Engineer: The target is a protein-tyrosine-phosphatase from Gammaproteobacteria: MQIQSVLCVCTGNICRSPLAEGLIQRDAPTMKVASAGIGAVVGGKMPVPAAAIAEREGLALDAHRGQQVTRPMLQSFELVLVMEAAQKDWLCTQFPESRGRIFLASHWTGGEDIIDPYRLSDDIFESAYAEIDKGVAQWLARLQPAGTGKHGTG

The starting binder is a nanobody: QVQLVESGGGLVQAGGSLRLSCTASGRTSSIFTMAWFRQAPGKEREFLATVMWSLGLTYYMDSVKGRFTISRDKGKNTVYLQMDSLKPEDTAVYYCTALLVGDLDKEYWGQGTQVTVSS

Here is the predicted structure of the unmutated complex.
Amino acid sequence: MQIQSVLCVCTGNICRSPLAEGLIQRDAPTMKVASAGIGAVVGGKMPVPAAAIAEREGLALDAHRGQQVTRPMLQSFELVLVMEAAQKDWLCTQFPESRGRIFLASHWTGGEDIIDPYRLSDDIFESAYAEIDKGVAQWLARLQPAGTGKHGTG
Amino acid sequence: QVQLVESGGGLVQAGGSLRLSCTASGRTSSIFTMAWFRQAPGKEREFLATVMWSLGLTYYMDSVKGRFTISRDKGKNTVYLQMDSLKPEDTAVYYCTALLVGDLDKEYWGQGTQVTVSS
Repeated sequence: MQIQSVLCVCTGNICRSPLAEGLIQRDAPTMKVASAGIGAVVGGKMPVPAAAIAEREGLALDAHRGQQVTRPMLQSFELVLVMEAAQKDWLCTQFPESRGRIFLASHWTGGEDIIDPYRLSDDIFESAYAEIDKGVAQWLARLQPAGTGKHGTG
Repeated sequence: QVQLVESGGGLVQAGGSLRLSCTASGRTSSIFTMAWFRQAPGKEREFLATVMWSLGLTYYMDSVKGRFTISRDKGKNTVYLQMDSLKPEDTAVYYCTALLVGDLDKEYWGQGTQVTVSS
């Protein structure tokens, strides 16, 4: 039985985790995917630089609104991907039952934090996106059956 | 549904080692994670370590990290807990648990195996 669900988590749920959600939605369309934040901008739209990346990369995120992570939400997803080690620590403290299911998006690409680009330059948004894209690609290659793995255009 | 049976508990001197096993039967193709908990007399149940079944990724509590190693053998539907450098404080009933893909609200539990560490 394969993992069939992924929750992507960052702090605000407007810059990084929506991009991870969109990438999984695009590249593994049978996967149940959502995103949330540990200190979410509830109801917030993606900032213009993140939305521009999403449009360019064909990520269906026009309707995205920030939402706060909750215990029932965590229990609805098998794998949880975070952008920073501190987010993992926070989730493990708040939701101890989820400890074995929370990993960095960058786990397979060096395990470094993916920097929060909020209110920073467009170049920082692009750098964060590139790291998310690489990390998610490596996760999907391992989660999908042999012979169905692919690299998306982007 | 899965059934879980622990084995390998017993009496061991402080500083010694012990290896626990837990074998799953039933809907074993649906296993998502397997984990170890323990409960000492008069204390709350304590999570120790978990392994993600498909990828073998592990997570450990700080209290056992470096002394305990969780591993799995998918062919035998078995998870192991190698316990090294045992202390009297490790005396407890040790429980194996499992979560299944698509049913993360239901945690399956074994009956437990007693580990006693003498000084």

How does it sit on the target?

Analyst: Every structure and binding outcome here comes from computation, not measurement. Numbering is sequential along each chain and follows no antibody scheme.

In CDR1, Ser29 makes a backbone-to-backbone hydrogen bond with target Met1, and Phe32 lies against target Ile3, Glu78 and Arg101. In CDR2, Thr50 meets target Gly100, Met52 target Phe103, and Leu55 target Arg142. Binder Leu57 rests among target Phe103, His107, Trp108 and Trp139, while binder Tyr59 contacts target Lys88 and Arg99. Framework Phe47 and Met61 also touch that arginine. In CDR3, Val101, Gly102 and Leu104 gather around target Glu78.

Engineer: What do S29N and F32M, both in CDR1, do in the first round?

Analyst: Predicted affinity increases greatly, and this becomes the baseline on which further replacements are made. Binder Met32 keeps the phenylalanine's partners, target Ile3, Glu78 and Arg101. Binder Asn29 only grazes target Met1, losing the backbone bond, and binder Gly102 loses its bond to target Glu78. Flexible methionine may fit better than a rigid ring, but the contacts don't explain the gain or assign it to either replacement.

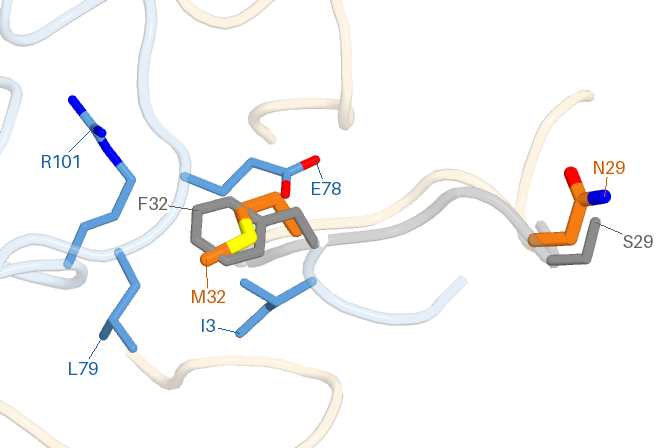
F32M and S29N near target Ile3, Glu78, Leu79 and Arg101, with old side chains gray, new ones orange and target residues blue. Dashes in these pictures mark polar contacts in a single prediction; the text counts only contacts that most of the models share.

Engineer: What about N29G, with L99D in CDR3?

Analyst: That design ranks far lower, so the baseline stays. Binder Asn29 only brushed target Met1, as binder Leu99 did target Glu97 and Arg101, and the variant has no reliable pose. Aspartate might repel target Glu97, or glycine might loosen CDR1.

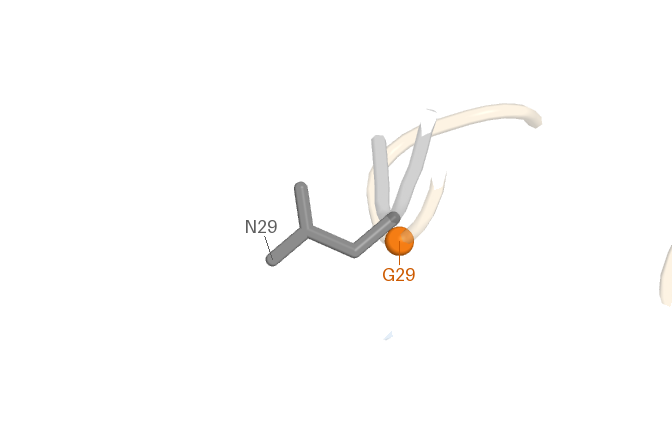
N29G, with no target residue close enough to be drawn.

Engineer: And S30N in CDR1 with M52N in CDR2?

Analyst: The calculation strongly disfavors the pair, and it is dropped. Binder Met52 lay against target Ile3 and Phe103; asparagine keeps Phe103 and hydrogen-bonds to the backbone of target Gly100. Binder position 30 loses its faint touch on target Met1, and target Ile3 loses binder Met32 while gaining binder Leu55. The new polar bond may not repay the lost nonpolar surface, though either replacement could be responsible.

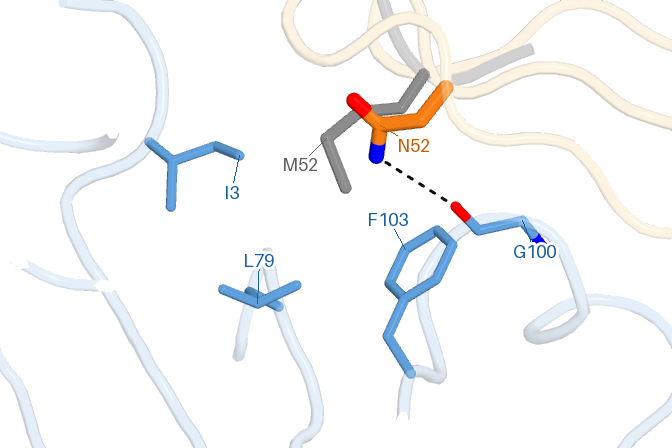
M52N beside target Ile3, Leu79, Gly100 and Phe103.

Engineer: How does L99R fare by itself?

Analyst: It is a better predicted binder and becomes the baseline. Where leucine only skimmed target Glu97 and Arg101, the arginine settles against Glu97, plausibly helped by their opposite charges. Further along CDR3, Asp105 and the backbone of Leu104 both gain hydrogen bonds to target Gln75.

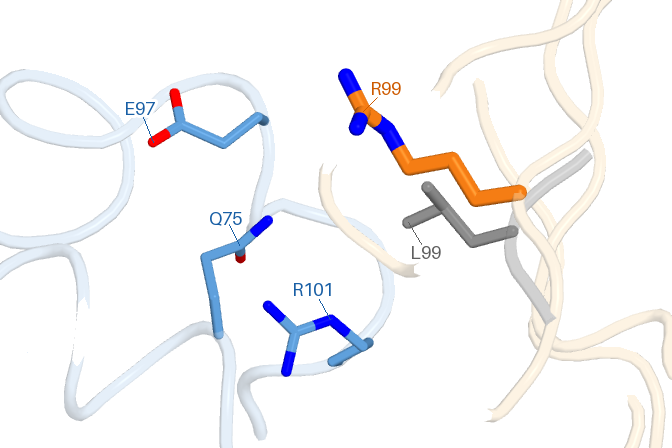
L99R with target Gln75, Glu97 and Arg101.

Engineer: Suppose T33S in CDR1 comes with R99L.

Analyst: Predicted affinity decreases sharply, and neither is kept. Restoring leucine weakens the contact with target Glu97, and both bonds to target Gln75 vanish. Binder Thr33 rested on target Gly100, while serine, a methyl group smaller, has no stable contact. The drop is larger than the earlier gain from arginine, which suggests that the threonine matters too.

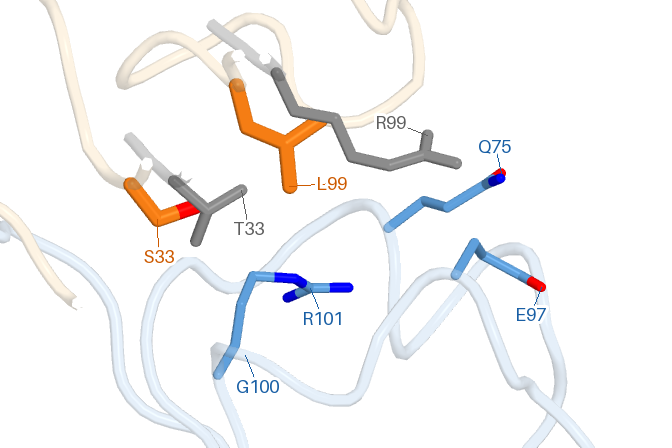
R99L and T33S with target Gln75, Glu97, Gly100 and Arg101.

Engineer: What happens with L55F and L57P in CDR2?

Analyst: The design ranks far lower and is set aside. In the baseline both leucines touch target Trp139, and binder Leu57 also meets target Phe103, His107 and Trp108. The variant cannot be placed with confidence. Proline may distort the backbone, or phenylalanine may crowd this aromatic patch.

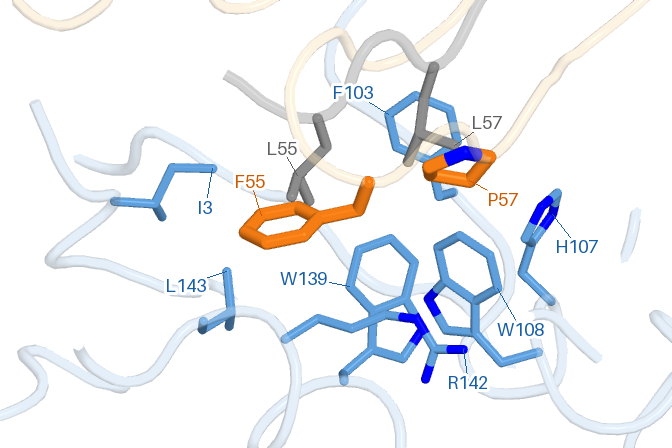
L57P and L55F near target Phe103, His107, Trp108, Trp139 and Arg142.

Engineer: And T50N with M52Q, in the same loop?

Analyst: They give a much poorer predicted binder, so the baseline holds. Binder Thr50 sat on target Gly100, and binder Met52 on target Ile3 and Phe103. No trustworthy pose emerges for the variant. As in the round with M52N, polar amides may be ill suited to this largely nonpolar surface.

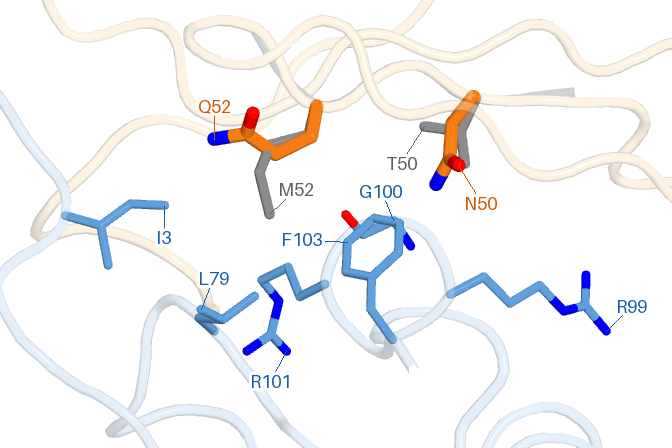
M52Q and T50N near target Ile3, Arg99, Gly100 and Phe103.

Engineer: What does L57A do alone?

Analyst: It is strongly disfavored, and leucine stays. Alanine still touches target Phe103, His107 and Trp108 but falls short of Trp139. Binder Met52 picks up that tryptophan, while binder Tyr59 leaves target Arg99 and the bonds to target Gln75 disappear. A small side chain probably underfills the aromatic patch and lets the interface shift.

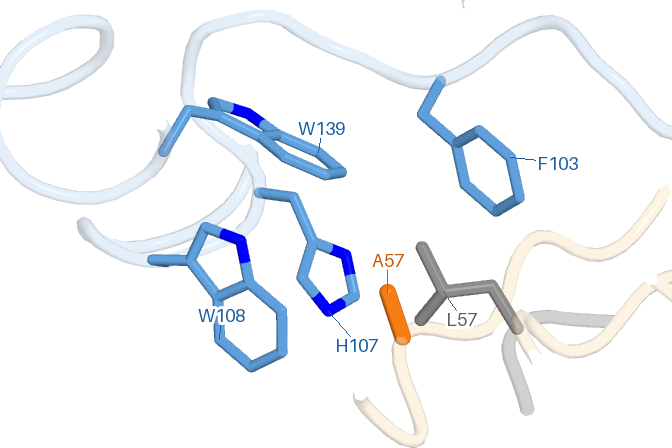
L57A among target Phe103, His107, Trp108 and Trp139.

Engineer: How about L57I together with L104E in CDR3?

Analyst: Predicted affinity decreases steeply, and both are discarded. Binder Leu57 occupied the aromatic patch, and binder Leu104 lay against target Gln75 and Arg101. Without a dependable pose for the variant, the effect of altered branching can't be separated from that of the new charge.

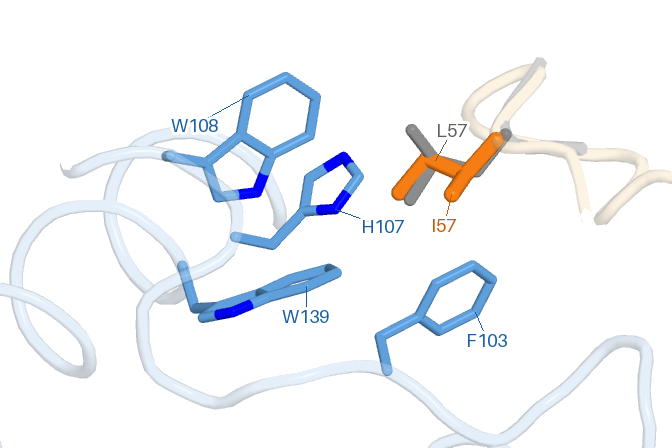
L57I with target Phe103, His107, Trp108 and Trp139.

Engineer: What comes of M32Q and L104F?

Analyst: This round ranks far below the baseline, which stands. Binder Gln32 retains target Arg101 but loses Ile3 and Glu78. Binder Phe104 contacts target Gln75 and Ser76, leaving Arg101, and both hydrogen bonds to Gln75 go. Thinner packing around target Ile3 and Arg101 is a plausible cause, with neither replacement isolated.

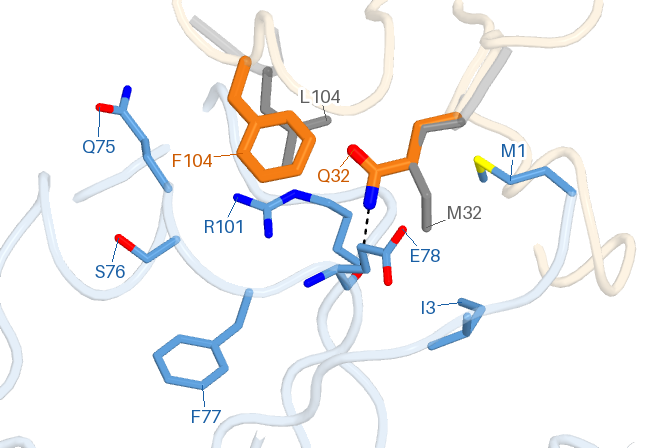
L104F and M32Q near target Ile3, Gln75, Ser76, Glu78 and Arg101.

Engineer: And L57R with L104Y?

Analyst: It is a poorer predicted binder and is not carried forward. The nanobody takes a different pose. Binder Arg57 leaves the aromatic patch for a salt bridge with target Glu131 and a hydrogen bond to the backbone of target Asp113. Binder Tyr104 trades target Gln75 and Arg101 for Thr11, Gly12, Ile14, Asp116 and Tyr118, hydrogen-bonding to Asp116. These new contacts apparently don't make up for the original arrangement.

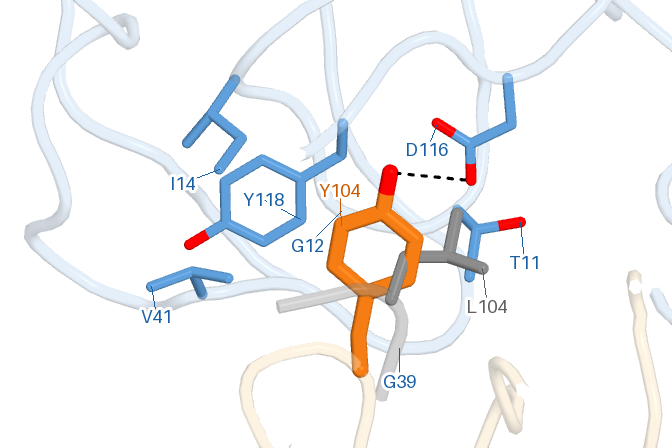
L104Y, with the old binder laid onto the new pose, near target Thr11, Gly12, Ile14, Asp116 and Tyr118.

Engineer: Where does L57G rank?

Analyst: Far lower, leaving the baseline unchanged. Glycine removes the side chain that met target Phe103, His107, Trp108 and Trp139, and the prediction settles on no clear pose. Lost packing and a looser backbone could both contribute.

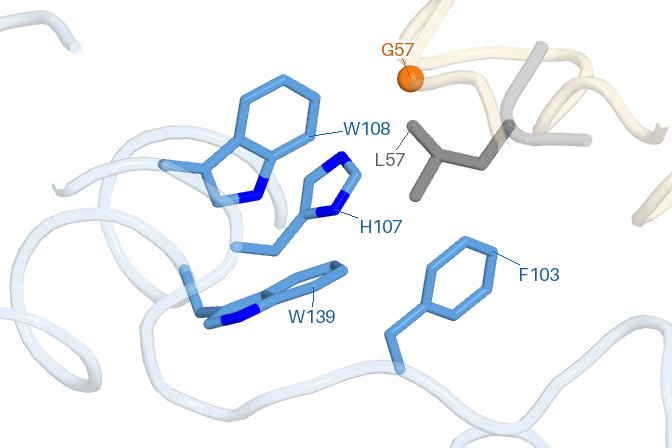
L57G beside target Phe103, His107, Trp108 and Trp139.

Engineer: What if M32F is paired with T50I?

Analyst: The calculation heavily disfavors them, and neither stays. Binder Phe32 has the same partners as methionine, and binder Ile50 adds target Arg99 to its contact with Gly100. However, binder Thr33 comes off target Gly100, and binder Leu104 off target Gln75. The added bulk may displace neighboring loops, though which replacement does so is unclear.

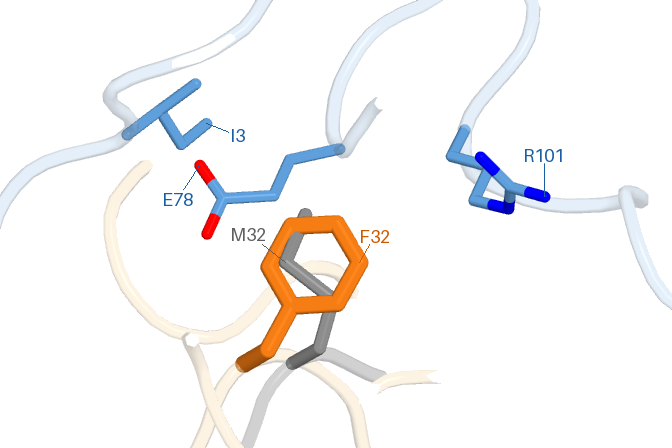
M32F against target Ile3, Glu78 and Arg101.

Engineer: How does L57I do without a partner?

Analyst: It is a much poorer predicted binder, so leucine remains. Isoleucine touches the same target residues, Phe103, His107, Trp108 and Trp139, yet CDR3 loses its hydrogen bonds to target Gln75. The local contacts don't explain the drop. Branching closer to the backbone may change how the nanobody seats itself.

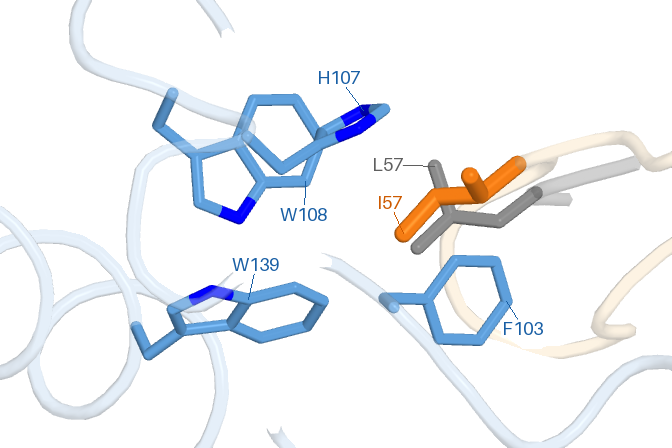
L57I among target Phe103, His107, Trp108 and Trp139.

Engineer: What about G102E and D105S, both in CDR3?

Analyst: Predicted affinity increases, and the pair joins the baseline. Binder position 102 has no stable target contact as either glycine or glutamate. Binder Ser105 only grazes target Gln75, where aspartate made a hydrogen bond, and binder Leu104 also lets go of that glutamine. The contacts don't account for the gain, but they suggest the bonds to target Gln75 are dispensable, so their loss may not explain earlier drops.

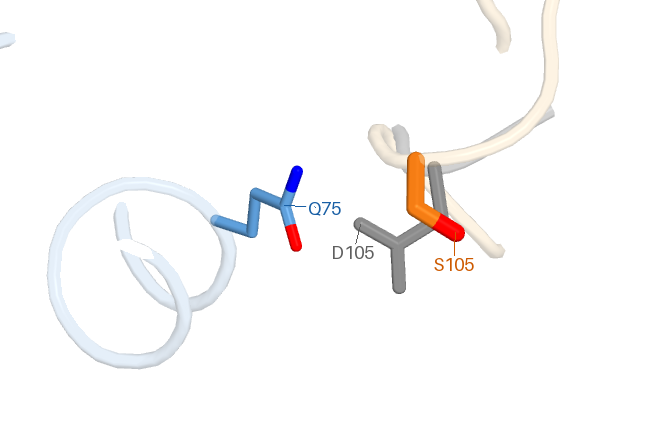
D105S beside target Gln75.

Engineer: On that baseline, what do L57S and R99N do?

Analyst: The design ranks much lower and is dropped. Binder Ser57 keeps only target Phe103 from the aromatic patch. Binder Arg99 lay against target Glu97 and hydrogen-bonded to its backbone, whereas the shorter, neutral asparagine makes no lasting contact. Both losses probably count, given the earlier single replacements at these positions.

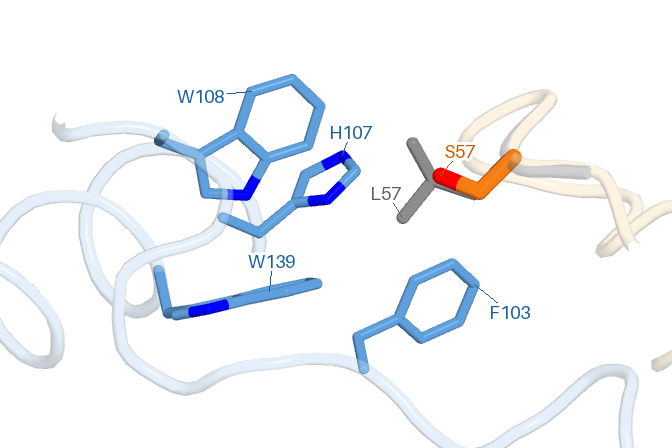
L57S with target Phe103, His107, Trp108 and Trp139.

Engineer: And T58Y in CDR2 with L104P?

Analyst: They are strongly disfavored, and the baseline holds. Binder Thr58 only brushed target Phe103, while binder Leu104 rested on target Arg101. The variant has no reliable placement. Proline could reshape CDR3, or the large tyrosine could disturb CDR2.

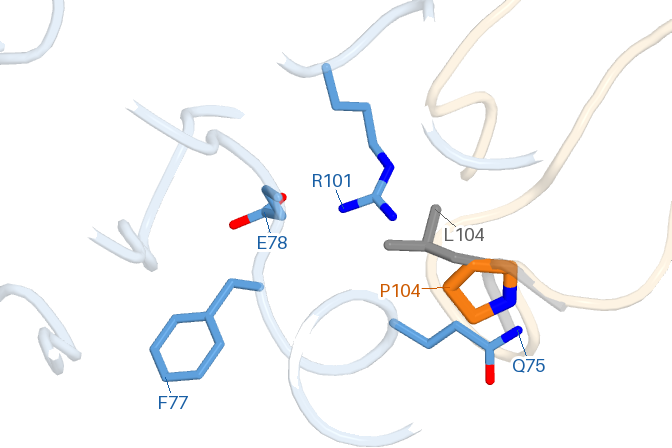
L104P near target Gln75, Phe77, Glu78 and Arg101.

Engineer: What is the effect of L57V?

Analyst: Predicted affinity decreases greatly, so leucine is retained. Valine keeps target Phe103, His107 and Trp108 but, like alanine, misses Trp139. Reach seems to matter, and since isoleucine reaches that tryptophan and still ranks far lower, shape probably matters as well.

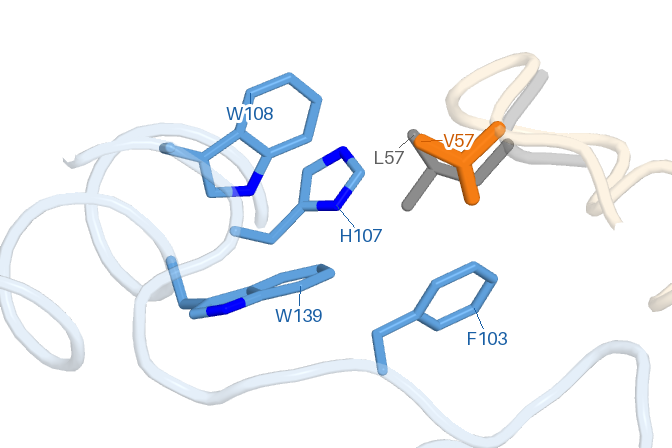
L57V among target Phe103, His107, Trp108 and Trp139.

Engineer: Which design ranks highest overall?

Analyst: The one carrying S29N, F32M, L99R, G102E and D105S. It is a far better predicted binder than the start, with a confidently modelled interface. Its sequence is: QVQLVESGGGLVQAGGSLRLSCTASGRTNSIMTMAWFRQAPGKEREFLATVMWSLGLTYYMDSVKGRFTISRDKGKNTVYLQMDSLKPEDTAVYYCTARLVEDLSKEYWGQGTQVTVSS

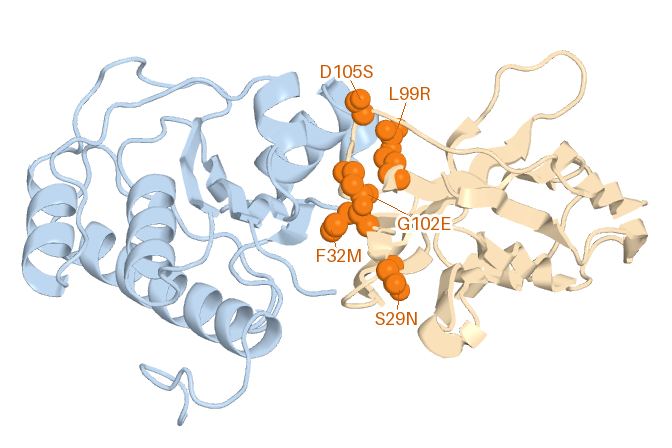
The whole final complex, with the target pale blue, the binder pale orange and side chains that differ from the start as orange spheres.

Engineer: So what does this target want from a binder?

Analyst: The predictions most clearly favor leucine at binder position 57, against target Phe103, His107, Trp108 and Trp139. Alanine, glycine, valine and even isoleucine each rank far lower there. They also favor arginine over leucine at binder position 99, where a long, positive side chain reaches target Glu97.

The other preferences rest on paired replacements and are less certain. The favored design has Met32 against target Ile3, Glu78 and Arg101, compact threonines at 33 and 50 on target Gly100, and nonpolar Met52, Leu55 and Leu104 on target Phe103, Trp139 and Arg101, respectively. Binder Phe47 and Tyr59 on target Arg99, and binder Val101 on target Met1, complete the interface but are never varied.

The predictions argue against making the nonpolar contacts polar or bulkier, and against proline at binder positions 57 and 104. They also give little reason to chase hydrogen bonds for their own sake, since designs can gain one and rank lower, or lose some and rank higher. What they appear to favor is closely fitted nonpolar packing, with an arginine beside target Glu97.